Biochemist: The target is a DUF2283 domain-containing protein from Methanobacterium: MINKKPEKMGMEYDLKNDSLFLYKKDKTNYNESIEIGEDFILDFDENSVPISFEMLDVSKILGVKKFSVKNLKKLSGVIGISKDSIRIKLEFIVPAHREKLKKPVLFEVPNDFNLPNTITNLDLAKA

The starting antibody Fv is: VH: EVQLQQSGPELVKPGASVKMSCKASGYTFTDDKMHWVKQKPGQGLEWIGYIKPADGDTKYNEKFKGKATLTSDKSSSTAYMELSSLASEDSAVYYCARDEAMIEGAYWGQGTLVTVSA VL: NIMMTQSPSSLAVSAGEKVTMSCKSSQSFQQSKYQPSEIAWYQQKPGQSPKLLIYWAKIRDSGVPDRFTGSGSGTDFTLTISSVQAEDLAVYYCHQGYDGSTFGGGTKLEIK

Here is the predicted structure of the unmutated complex.
């Protein structure tokens, strides 16, 4: 898991709608999107490799203020697709008053989409 | 790569104090809590407390309040633990351990042996 | 304070056998819909520092062999070793990371 160089992602946070969008800066070959549960949308290129994702209700999911999400300090993640499952692992570091809070997120659903195996390590690019 | 290098073994007399160090490298020292853990010979792991190097905030296991004092120095990326009023039950190996991280894993120092003897 | 109770305290098995050990918490670790159980399993071989095996109750740390499986939710968590090998001789500790930190008492695994 560690020591692999993660993909540097761009980020857009829609404060009004509380949605977070992460995307590969270099990819433009969008092919399709898949809704993963109620709160995640994964976007794939023509080779079925994840290129971006959107997370809905982010501040509610993390249990923090929207401004904490807007001002997040770090985001690391692994999107793992195996024969059996799609697993999204995220770790947010957000400010709260005078401290940093670490907020883990784990989401897993069956791979009922026949997506090929991939592992995408991601990290938020510097602002 | 992440490394936690602890100070060497200590032989101390009852009633004295000892201060040990844990020097971190390979990651941003202020991003994660640093935990301290006690292990008496042949016994289990006992959590002492943590420090947040970013602001110096600490949390202690109630059992160790008054016994252990946790500090850190951001400029040297070093965490410290001082044990006071040492007694024979304080003889143990003391570990520092970085908080678990999904991407970076968990890392433990090699331990500092403290022996309290007359 | 959260208490973590491990059982059994020790066991001995032959190489190749399946081993299951239990960890129970005094409080439930749940969760909003997307918050994982912040339960870890550590392996401590004789003379060594503890090594992380499993985090978030069921996720193997990098480089950990597939024979190690974590499972459980709520208050009940299990570490399973599907086919024990000689190098698995160790004490295994469960750990909660929700509020401070708490280790279980450990389960000592011996190989006959």
């Amino acid at each position: 898991m560690i020591n692999k160089k993660p993909e540097k992602m761009g980020m857009e946070y829609d404060l009004k709608n509380d949605s977070l969008f992460l995307y590969k800066k270099d990819k433009t070959n969008y092919n399709e999107s898949i809704e993963i549960g109620e709160d995640f949308i994964l976007d794939f290129d023509e080779n079925s490799v994840p290129i971006s994702f959107e997370m809905l209700d982010v501040s509610k999911i993390l249990g923090v203020k929207k401004f904490s999400v807007k001002n997040l300090k770090k985001l690391s993640g692994v999107i793992g697709i195996s024969k059996d499952s799609i697993r999204i692992k995220l770790e947010f570091i957000v400010p709260a008053h005078r401290e940093k809070l670490k907020k883990p997120v784990l989401f897993e659903v069956p791979n009922d989409f026949n997506l090929p195996n991939t592992i995408t390590n991601l990290d938020l690019a510097k602002a | 790569e992440v490394q936690l290098q602890q100070s060497g073994p200590e032989l101390v007399k009852p009633g004295a104090s000892v201060k040990m160090s844990c020097k971190a490298s390979g990651y941003t020292f202020t991003d994660d809590k640093m935990h301290w853990v006690k292990q008496k010979p042949g016994q289990g792991l006992e959590w002492i407390g943590y420090i947040k190097p970013a602001d110096g905030d600490t949390k202690y296991n109630e059992k160790f309040k008054g016994k252990a004092t946790l500090t850190s120095d951001k400029s040297s990326s070093t965490a410290y633990m001082e044990l006071s009023s040492l007694a024979s039950e304080d003889s143990a190996v003391y570990y520092c351990a970085r908080d678990e991280a999904m991407i970076e894993g968990a890392y433990w120092g090699q331990g500092t042996l403290v022996t309290v003897s007359a | 304070n959260i208490m973590m109770t491990q059982s059994p305290s020790s066991l001995a098995v032959s190489a190749g056998e399946k081993v299951t050990m239990s960890c129970k918490s005094s409080q439930s670790f749940q969760q909003s819909k997307y918050q994982p159980s912040e339960i870890a399993w550590y392996q401590q071989k004789p003379g060594q520092s503890p090594k992380l095996l499993i985090y978030w109750a069921k996720i193997r740390d990098s480089g950990v062999p597939d024979r190690f499986t974590g499972s459980g939710s709520g208050t009940d968590f299990t570490l399973t070793i599907s086919s024990v090998q000689a190098e698995d001789l160790a004490v295994y500790y469960c750990h909660q990371g929700y509020d401070g930190s708490t280790f279980g008492g450990g389960t000592k695994l011996e190989i006959k």

Structural biologist: Every structure here, and every gain, loss or tie in binding, is computed rather than measured.

Biochemist: Numbering each chain sequentially, take heavy D55N with light Y34F and E38D. Light Y34 hydrogen-bonds to target D39, while both acids only graze the target. Is this variant predicted to bind better?

Structural biologist: No, it is predicted to bind far worse, so the starting design remains our baseline. Light F34 keeps its packing but lacks the hydroxyl that bonds to target D39, and the other two lose contact. That bond may matter, though no substitution is isolated.

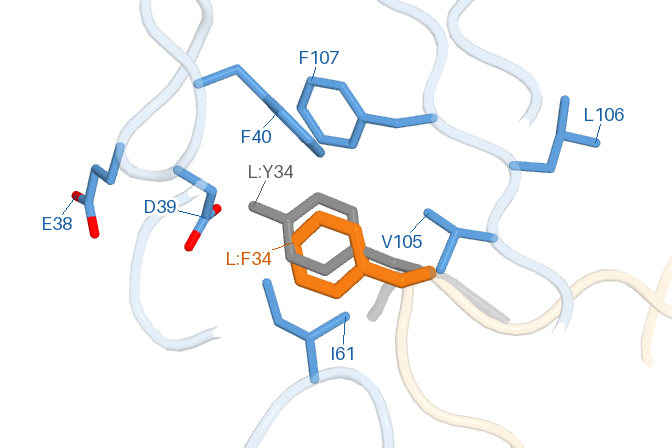
Light Y34F near target D39, I61 and F107, with the old side chain gray, the new one orange and target residues blue. These views use one predicted model apiece and draw its polar contacts as dashes; some don't hold up in repeat predictions, and the text doesn't count them.

Biochemist: Where does heavy D99E and Y107I with light I59V land? Heavy D99 forms a salt bridge with target K102, heavy Y107 has no stable contact, and light I59 rests against target R87 and K89.

Structural biologist: Far below the baseline in the predictions. Heavy E99 only brushes target K102, heavy E100 loses its backbone hydrogen bond there, and light V59 meets target L106 instead. A looser hold on target K102 may contribute.

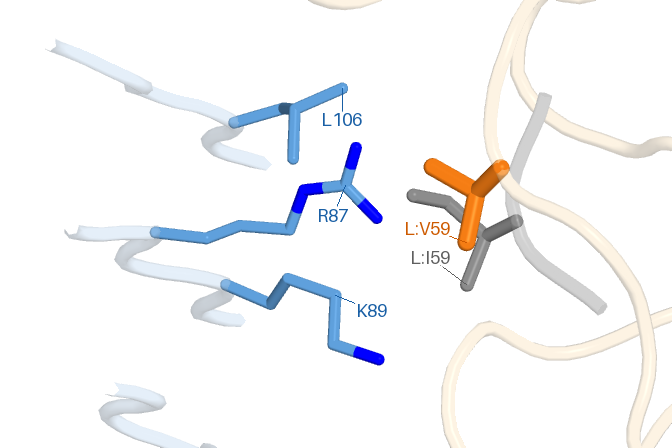
Light I59V with target R87, K89 and L106.

Biochemist: Would heavy M102L with light S32N and G97S be expected to hold more firmly? The methionine lies against target G77 and K89 through E91, the serine grazes target I61, and the glycine makes no lasting contact.

Structural biologist: Yes, more firmly as modelled, and this becomes the baseline. Heavy L102 adds target V78, and light N32 hydrogen-bonds to the backbone of target I61. Branched leucine may fit these strands better, and asparagine reaches farther than serine, perhaps outweighing two salt bridges lost elsewhere.

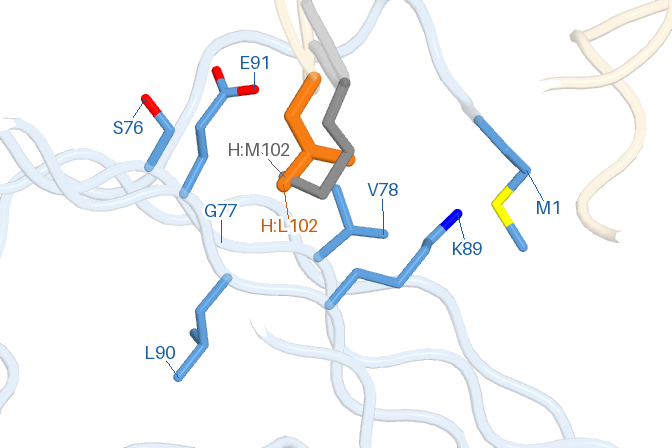
Heavy M102L with target G77, V78, K89 and E91.

Biochemist: Do heavy E100T, L102K and I103Y improve predicted binding? The glutamate has a backbone hydrogen bond with target K102, the leucine covers those strands, and the isoleucine meets target P6 and N121.

Structural biologist: No, predicted binding falls sharply. Heavy T100 loses the bond, and heavy K102 sits near target K74, while heavy Y103 takes over target G77 and V78. Trading hydrophobic packing for neighbouring positive charges is probably costly.

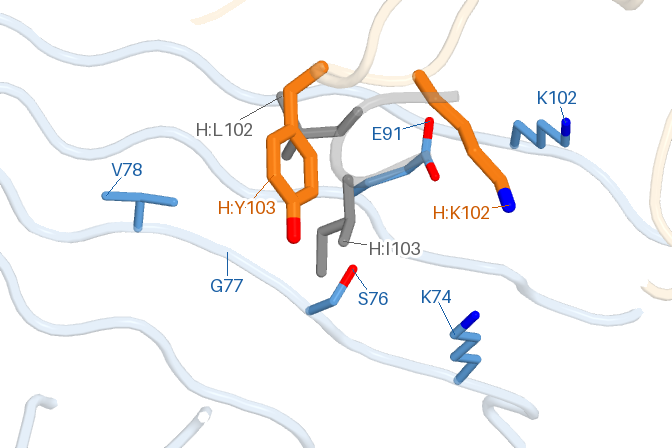
Heavy I103Y and L102K near target K74, G77 and V78, with the old binder laid onto the new pose.

Biochemist: Where does heavy A101P with light Q35L and Y98D rank? The alanine brushes target E91, the glutamine skims target I61, L62, K103 and P104, and the tyrosine has no consistent partner.

Structural biologist: It is computed to fall far below the baseline. Light L35 makes only glancing contacts, and heavy E100 and L102 lose their backbone hydrogen bonds to the target. Proline may reshape heavy CDR3 in this setting, but its effect cannot be separated from the others.

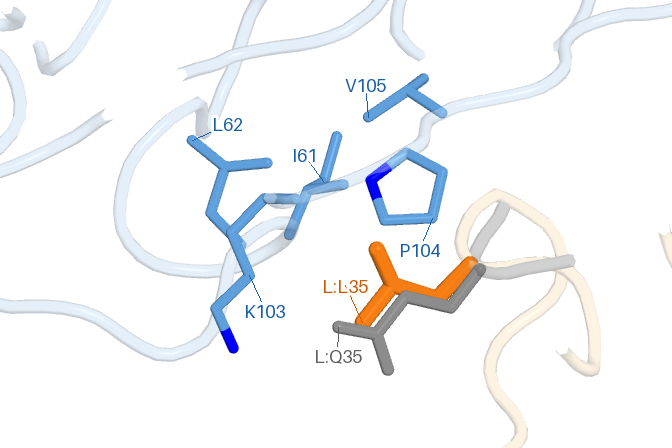
Light Q35L with target I61, L62, K103 and P104.

Biochemist: Would heavy D99E, A101L and L102V tighten the modelled hold? These positions currently pair with target K102, brush target E91 and cover the strands, respectively.

Structural biologist: No, the expected hold is about the same, so the baseline stays. Heavy E99 keeps the salt bridge this time. Heavy V102 loses packing, but heavy L101 gains target K74, E91, I93 and K102, and heavy I103 reaches target K89 and L90. The neighbours may compensate for the shorter valine.

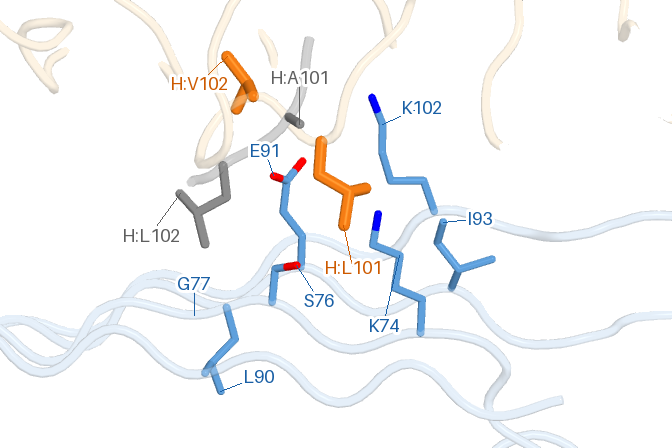
Heavy L102V and A101L with target K74, E91, I93 and K102.

Biochemist: Is heavy D99S with light N32K and Y55A expected to bind better? The old residues make the salt bridge to target K102 and hydrogen bonds to target I61 and K89, respectively.

Structural biologist: No, it is predicted to bind much worse. All three interactions disappear, and heavy L102 leaves target G77 and V78. Serine lacks the charge and alanine the hydroxyl, so the cost plausibly spreads across several polar contacts.

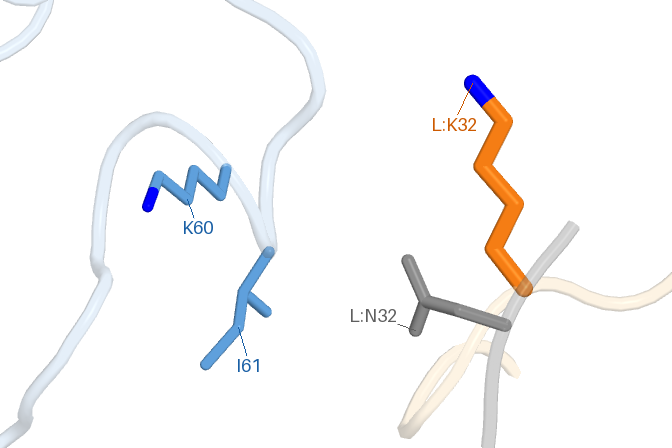
Light N32K with target K60 and I61.

Biochemist: Where does heavy A101S with light S37P and D99S land? Only the alanine touches the target, faintly, at E91.

Structural biologist: On par in the predictions, leaving the baseline unchanged. Heavy S101 still grazes target E91, and neither light position gains a partner, which probably explains the tolerance.

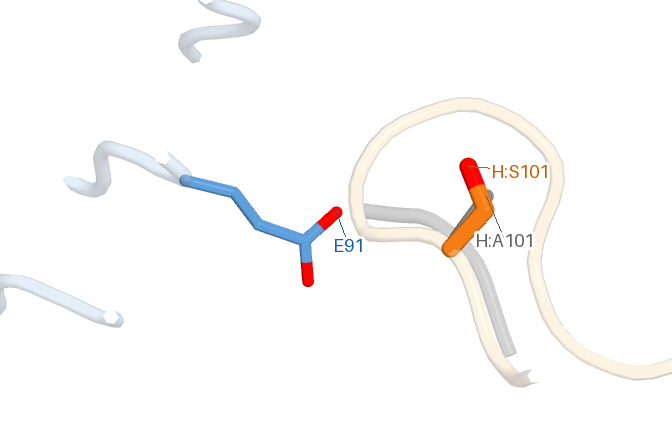
Heavy A101S with target E91.

Biochemist: Would light Q35L, E38A and Y98D give a firmer predicted grip? The glutamate rests on target P104, the glutamine skims that area, and the tyrosine has no stable contact.

Structural biologist: No, a weaker one as modelled. Light A38 no longer reaches target P104, and light L35 again only grazes the surface. Lost packing may contribute, though both weaker variants containing light Q35L also carry light Y98D.

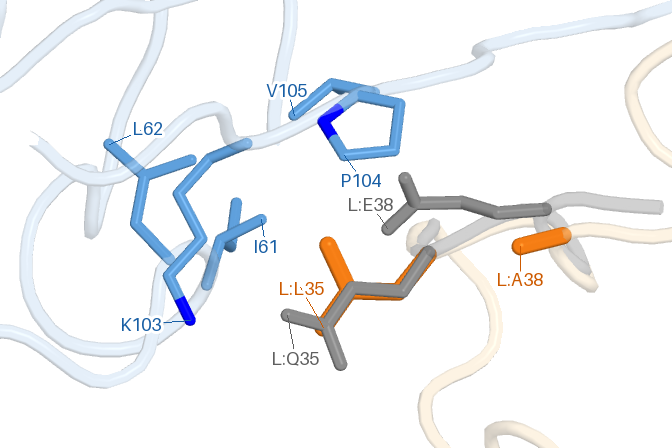
Light Q35L and E38A with target I61, K103 and P104.

Biochemist: Do light Y34G, W56Y and S62P help computed binding? The tyrosine nestles against target D39, F40, I61 and F107, and the tryptophan against target K89, P104 and L106. The serine has no regular partner.

Structural biologist: No, computed binding drops steeply. Light G34 keeps only its backbone bond to target L106, light Y56 retains only target P104, and heavy L102 also loses packing. Smaller residues probably cannot cover the same surface.

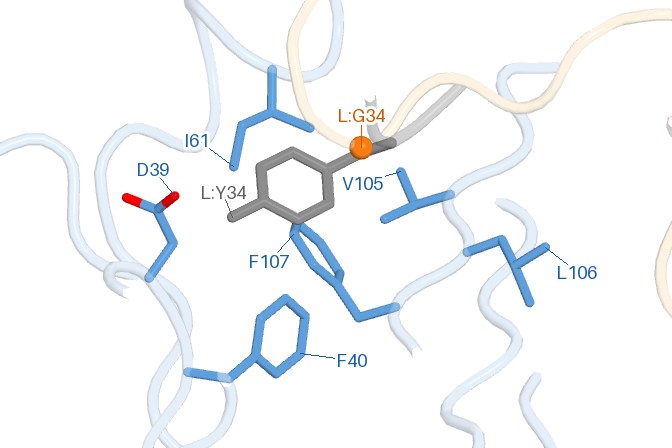
Light Y34G with target D39, F40, I61, L106 and F107.

Biochemist: Where do light E38F, W56I and I59E place us? The glutamate contacts target P104, the tryptophan spans target K89, P104 and L106, and the isoleucine meets target R87 and L106.

Structural biologist: Far below the baseline, by prediction. Light F38 keeps its contact and light E59 forms salt bridges with target R87 and K89, but light I56 hardly reaches the target and the pose shifts. New charge pairs apparently cannot offset the lost tryptophan packing and heavy-chain contacts.

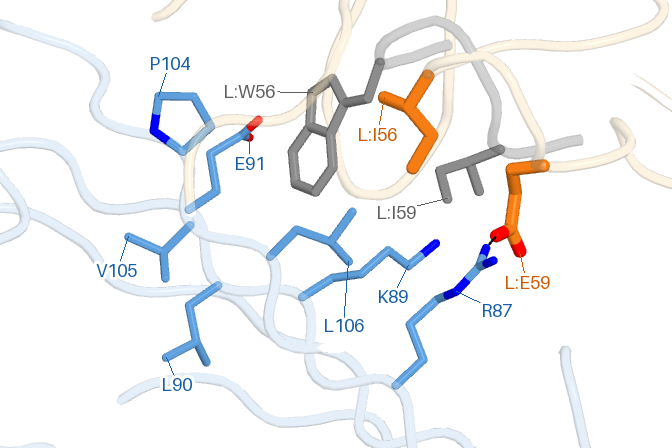
Light W56I and I59E with target R87, K89, P104 and L106.

Biochemist: Would heavy I103V with light Y55L and S62E be expected to hold tighter? The isoleucine touches target P6 and N121, the tyrosine hydrogen-bonds to target K89, and the serine is unengaged.

Structural biologist: No, the modelled hold is much weaker. Light E62 reaches target M1, but heavy V103 only brushes target S76, and light L55 loses the bond. Both variants replacing light Y55 also draw heavy L102 off target G77 and V78, suggesting that this framework tyrosine supports the interface.

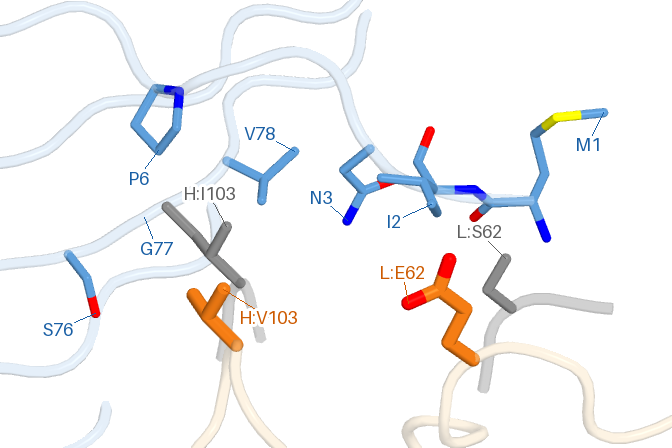
Heavy I103V and light S62E with target M1, P6 and S76.

Biochemist: Is the variant with heavy E100D and I103S and light P36Q predicted to bind better? The glutamate has its backbone bond with target K102, the isoleucine meets target P6 and N121, and the proline lies along target P104 through L106.

Structural biologist: No, predicted binding is far worse. Light Q36 gains a backbone hydrogen bond with target P104, but both heavy positions disengage and the pose moves. The heavy-chain losses probably outweigh that gain.

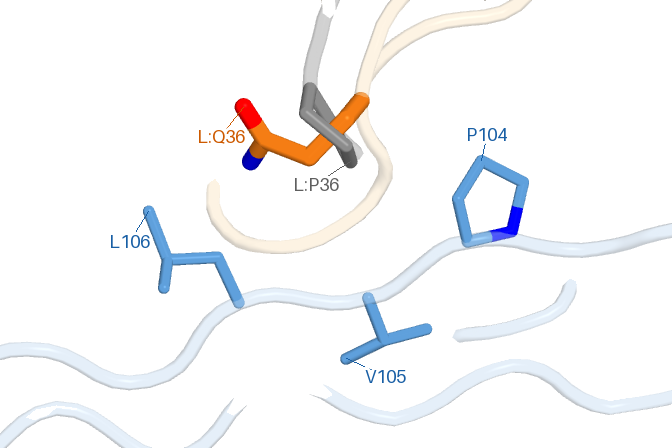
Light P36Q with target P104, V105 and L106.

Biochemist: Where does light Q35L, P36L and K58P land? The glutamine makes its glancing contacts, the proline lines that same strand, and the lysine forms a salt bridge with target E108.

Structural biologist: Above the baseline in the predictions, so it takes over. Light L35 settles against target L62, K103 and P104. Light L36 contacts target L106 and bonds backbone to backbone with target P104, probably using the amide hydrogen that proline lacks. These gains seem to outweigh losing the salt bridge and the bond from heavy L102 to target E91.

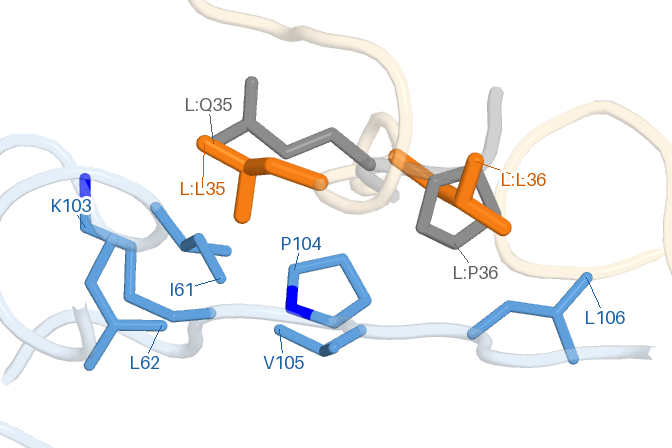
Light Q35L and P36L with target L62, K103, P104 and L106.

Biochemist: Would light Q30P, L36P and Y98D make the modelled hold firmer? The glutamine skims target L62, G63 and K103, the leucine makes that backbone bond, and the tyrosine now touches target L101.

Structural biologist: No, far less firm as computed. Light P36 still packs but cannot donate the bond, the other two lose contact, and light L35 leaves target K103 and P104. Disrupted strand pairing is a likely contributor.

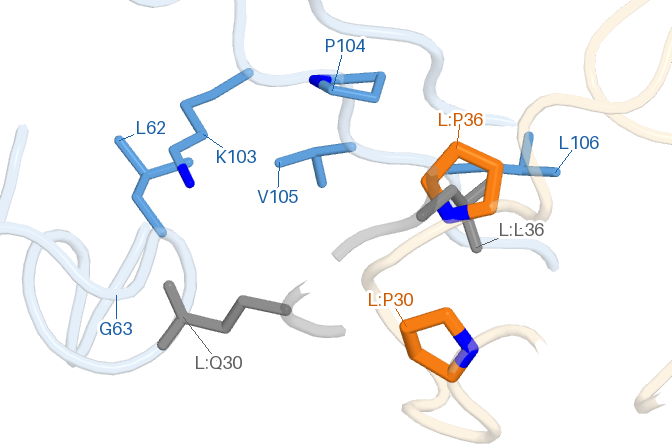
Light L36P and Q30P with target L62, K103, P104 and L106.

Biochemist: Does heavy Y50F with light L36F and Y98F improve predicted binding? Heavy Y50 has no lasting contact, light L36 engages target P104 and L106, and light Y98 meets target L101.

Structural biologist: No, the prediction is far worse. No reliable pose emerges, so the contacts cannot tell us why.

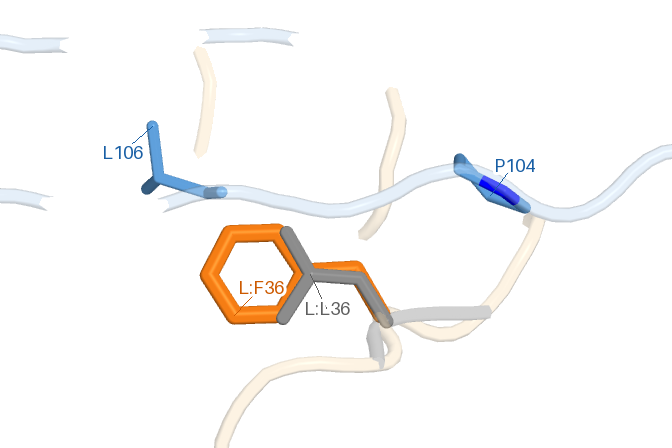
Light L36F with target P104 and L106.

Biochemist: Where does heavy Y27A, D32Y and A101P rank? The aspartate forms a salt bridge with target K74, and the others have no stable partners.

Structural biologist: Above the baseline as predicted, and it is kept. All three new residues brush target N3, heavy Y32 also grazes target P6, and heavy P101 target V78 and N121. With the salt bridge gone and heavy K52 near the like-charged target K74, these faint contacts do not explain the gain. Heavy A101P appeared in a much weaker variant earlier, so its company may matter.

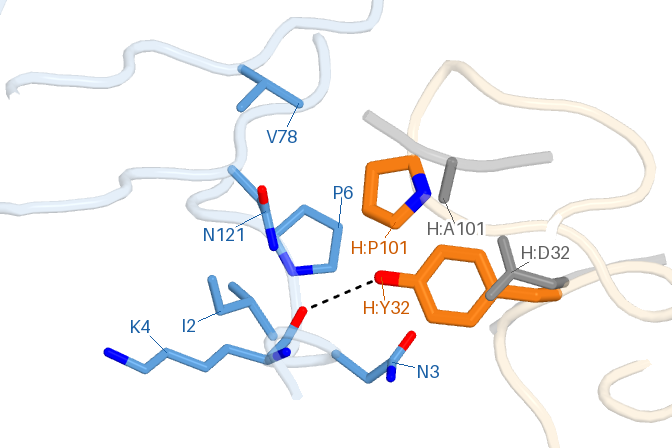
Heavy D32Y and A101P near target N3, P6, V78 and N121, with the old binder laid onto the new pose.

Biochemist: Which design is best overall?

Structural biologist: That last one, predicted to bind far better than the start, with a confidently modelled interface. It carries heavy Y27A, D32Y, A101P and M102L, and light S32N, Q35L, P36L, K58P and G97S: VH: EVQLQQSGPELVKPGASVKMSCKASGATFTDYKMHWVKQKPGQGLEWIGYIKPADGDTKYNEKFKGKATLTSDKSSSTAYMELSSLASEDSAVYYCARDEPLIEGAYWGQGTLVTVSA VL: NIMMTQSPSSLAVSAGEKVTMSCKSSQSFQQNKYLLSEIAWYQQKPGQSPKLLIYWAPIRDSGVPDRFTGSGSGTDFTLTISSVQAEDLAVYYCHQSYDGSTFGGGTKLEIK

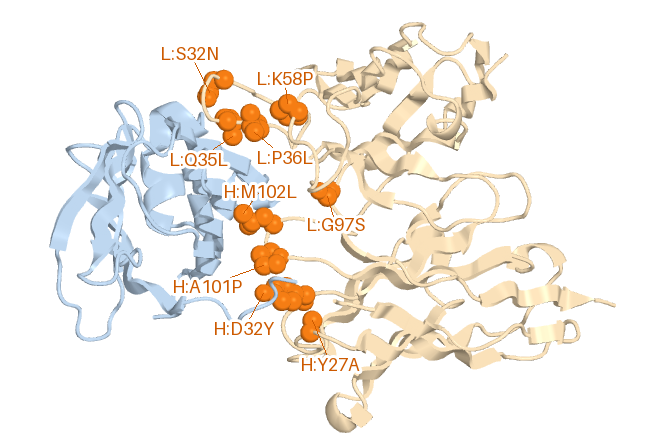
The final complex, with the target pale blue, the binder pale orange and side chains that differ from the start as orange spheres.

Biochemist: So what does this target want from a binder?

Structural biologist: The predictions favor backbone pairing with target P104 and L106, surrounded by hydrophobic packing. On the light chain, that means tyrosine at 34, whose hydroxyl reaches target D39, leucines at 35 and 36, and a broad tryptophan at 56. Light N32 and Y55 supply hydrogen bonds to target I61 and K89. Heavy 102 suits a hydrophobic residue such as leucine against target G77, V78 and K89.

They disfavor restoring proline at light 36, shrinking the aromatics at light 34, 55 and 56, or putting a positive charge at heavy 102. Every variant with light Y98D or a replaced heavy I103 also ranks lower, and extra salt bridges do not reliably make up for lost packing. Because the substitutions come in groups, each single-position preference remains an inference.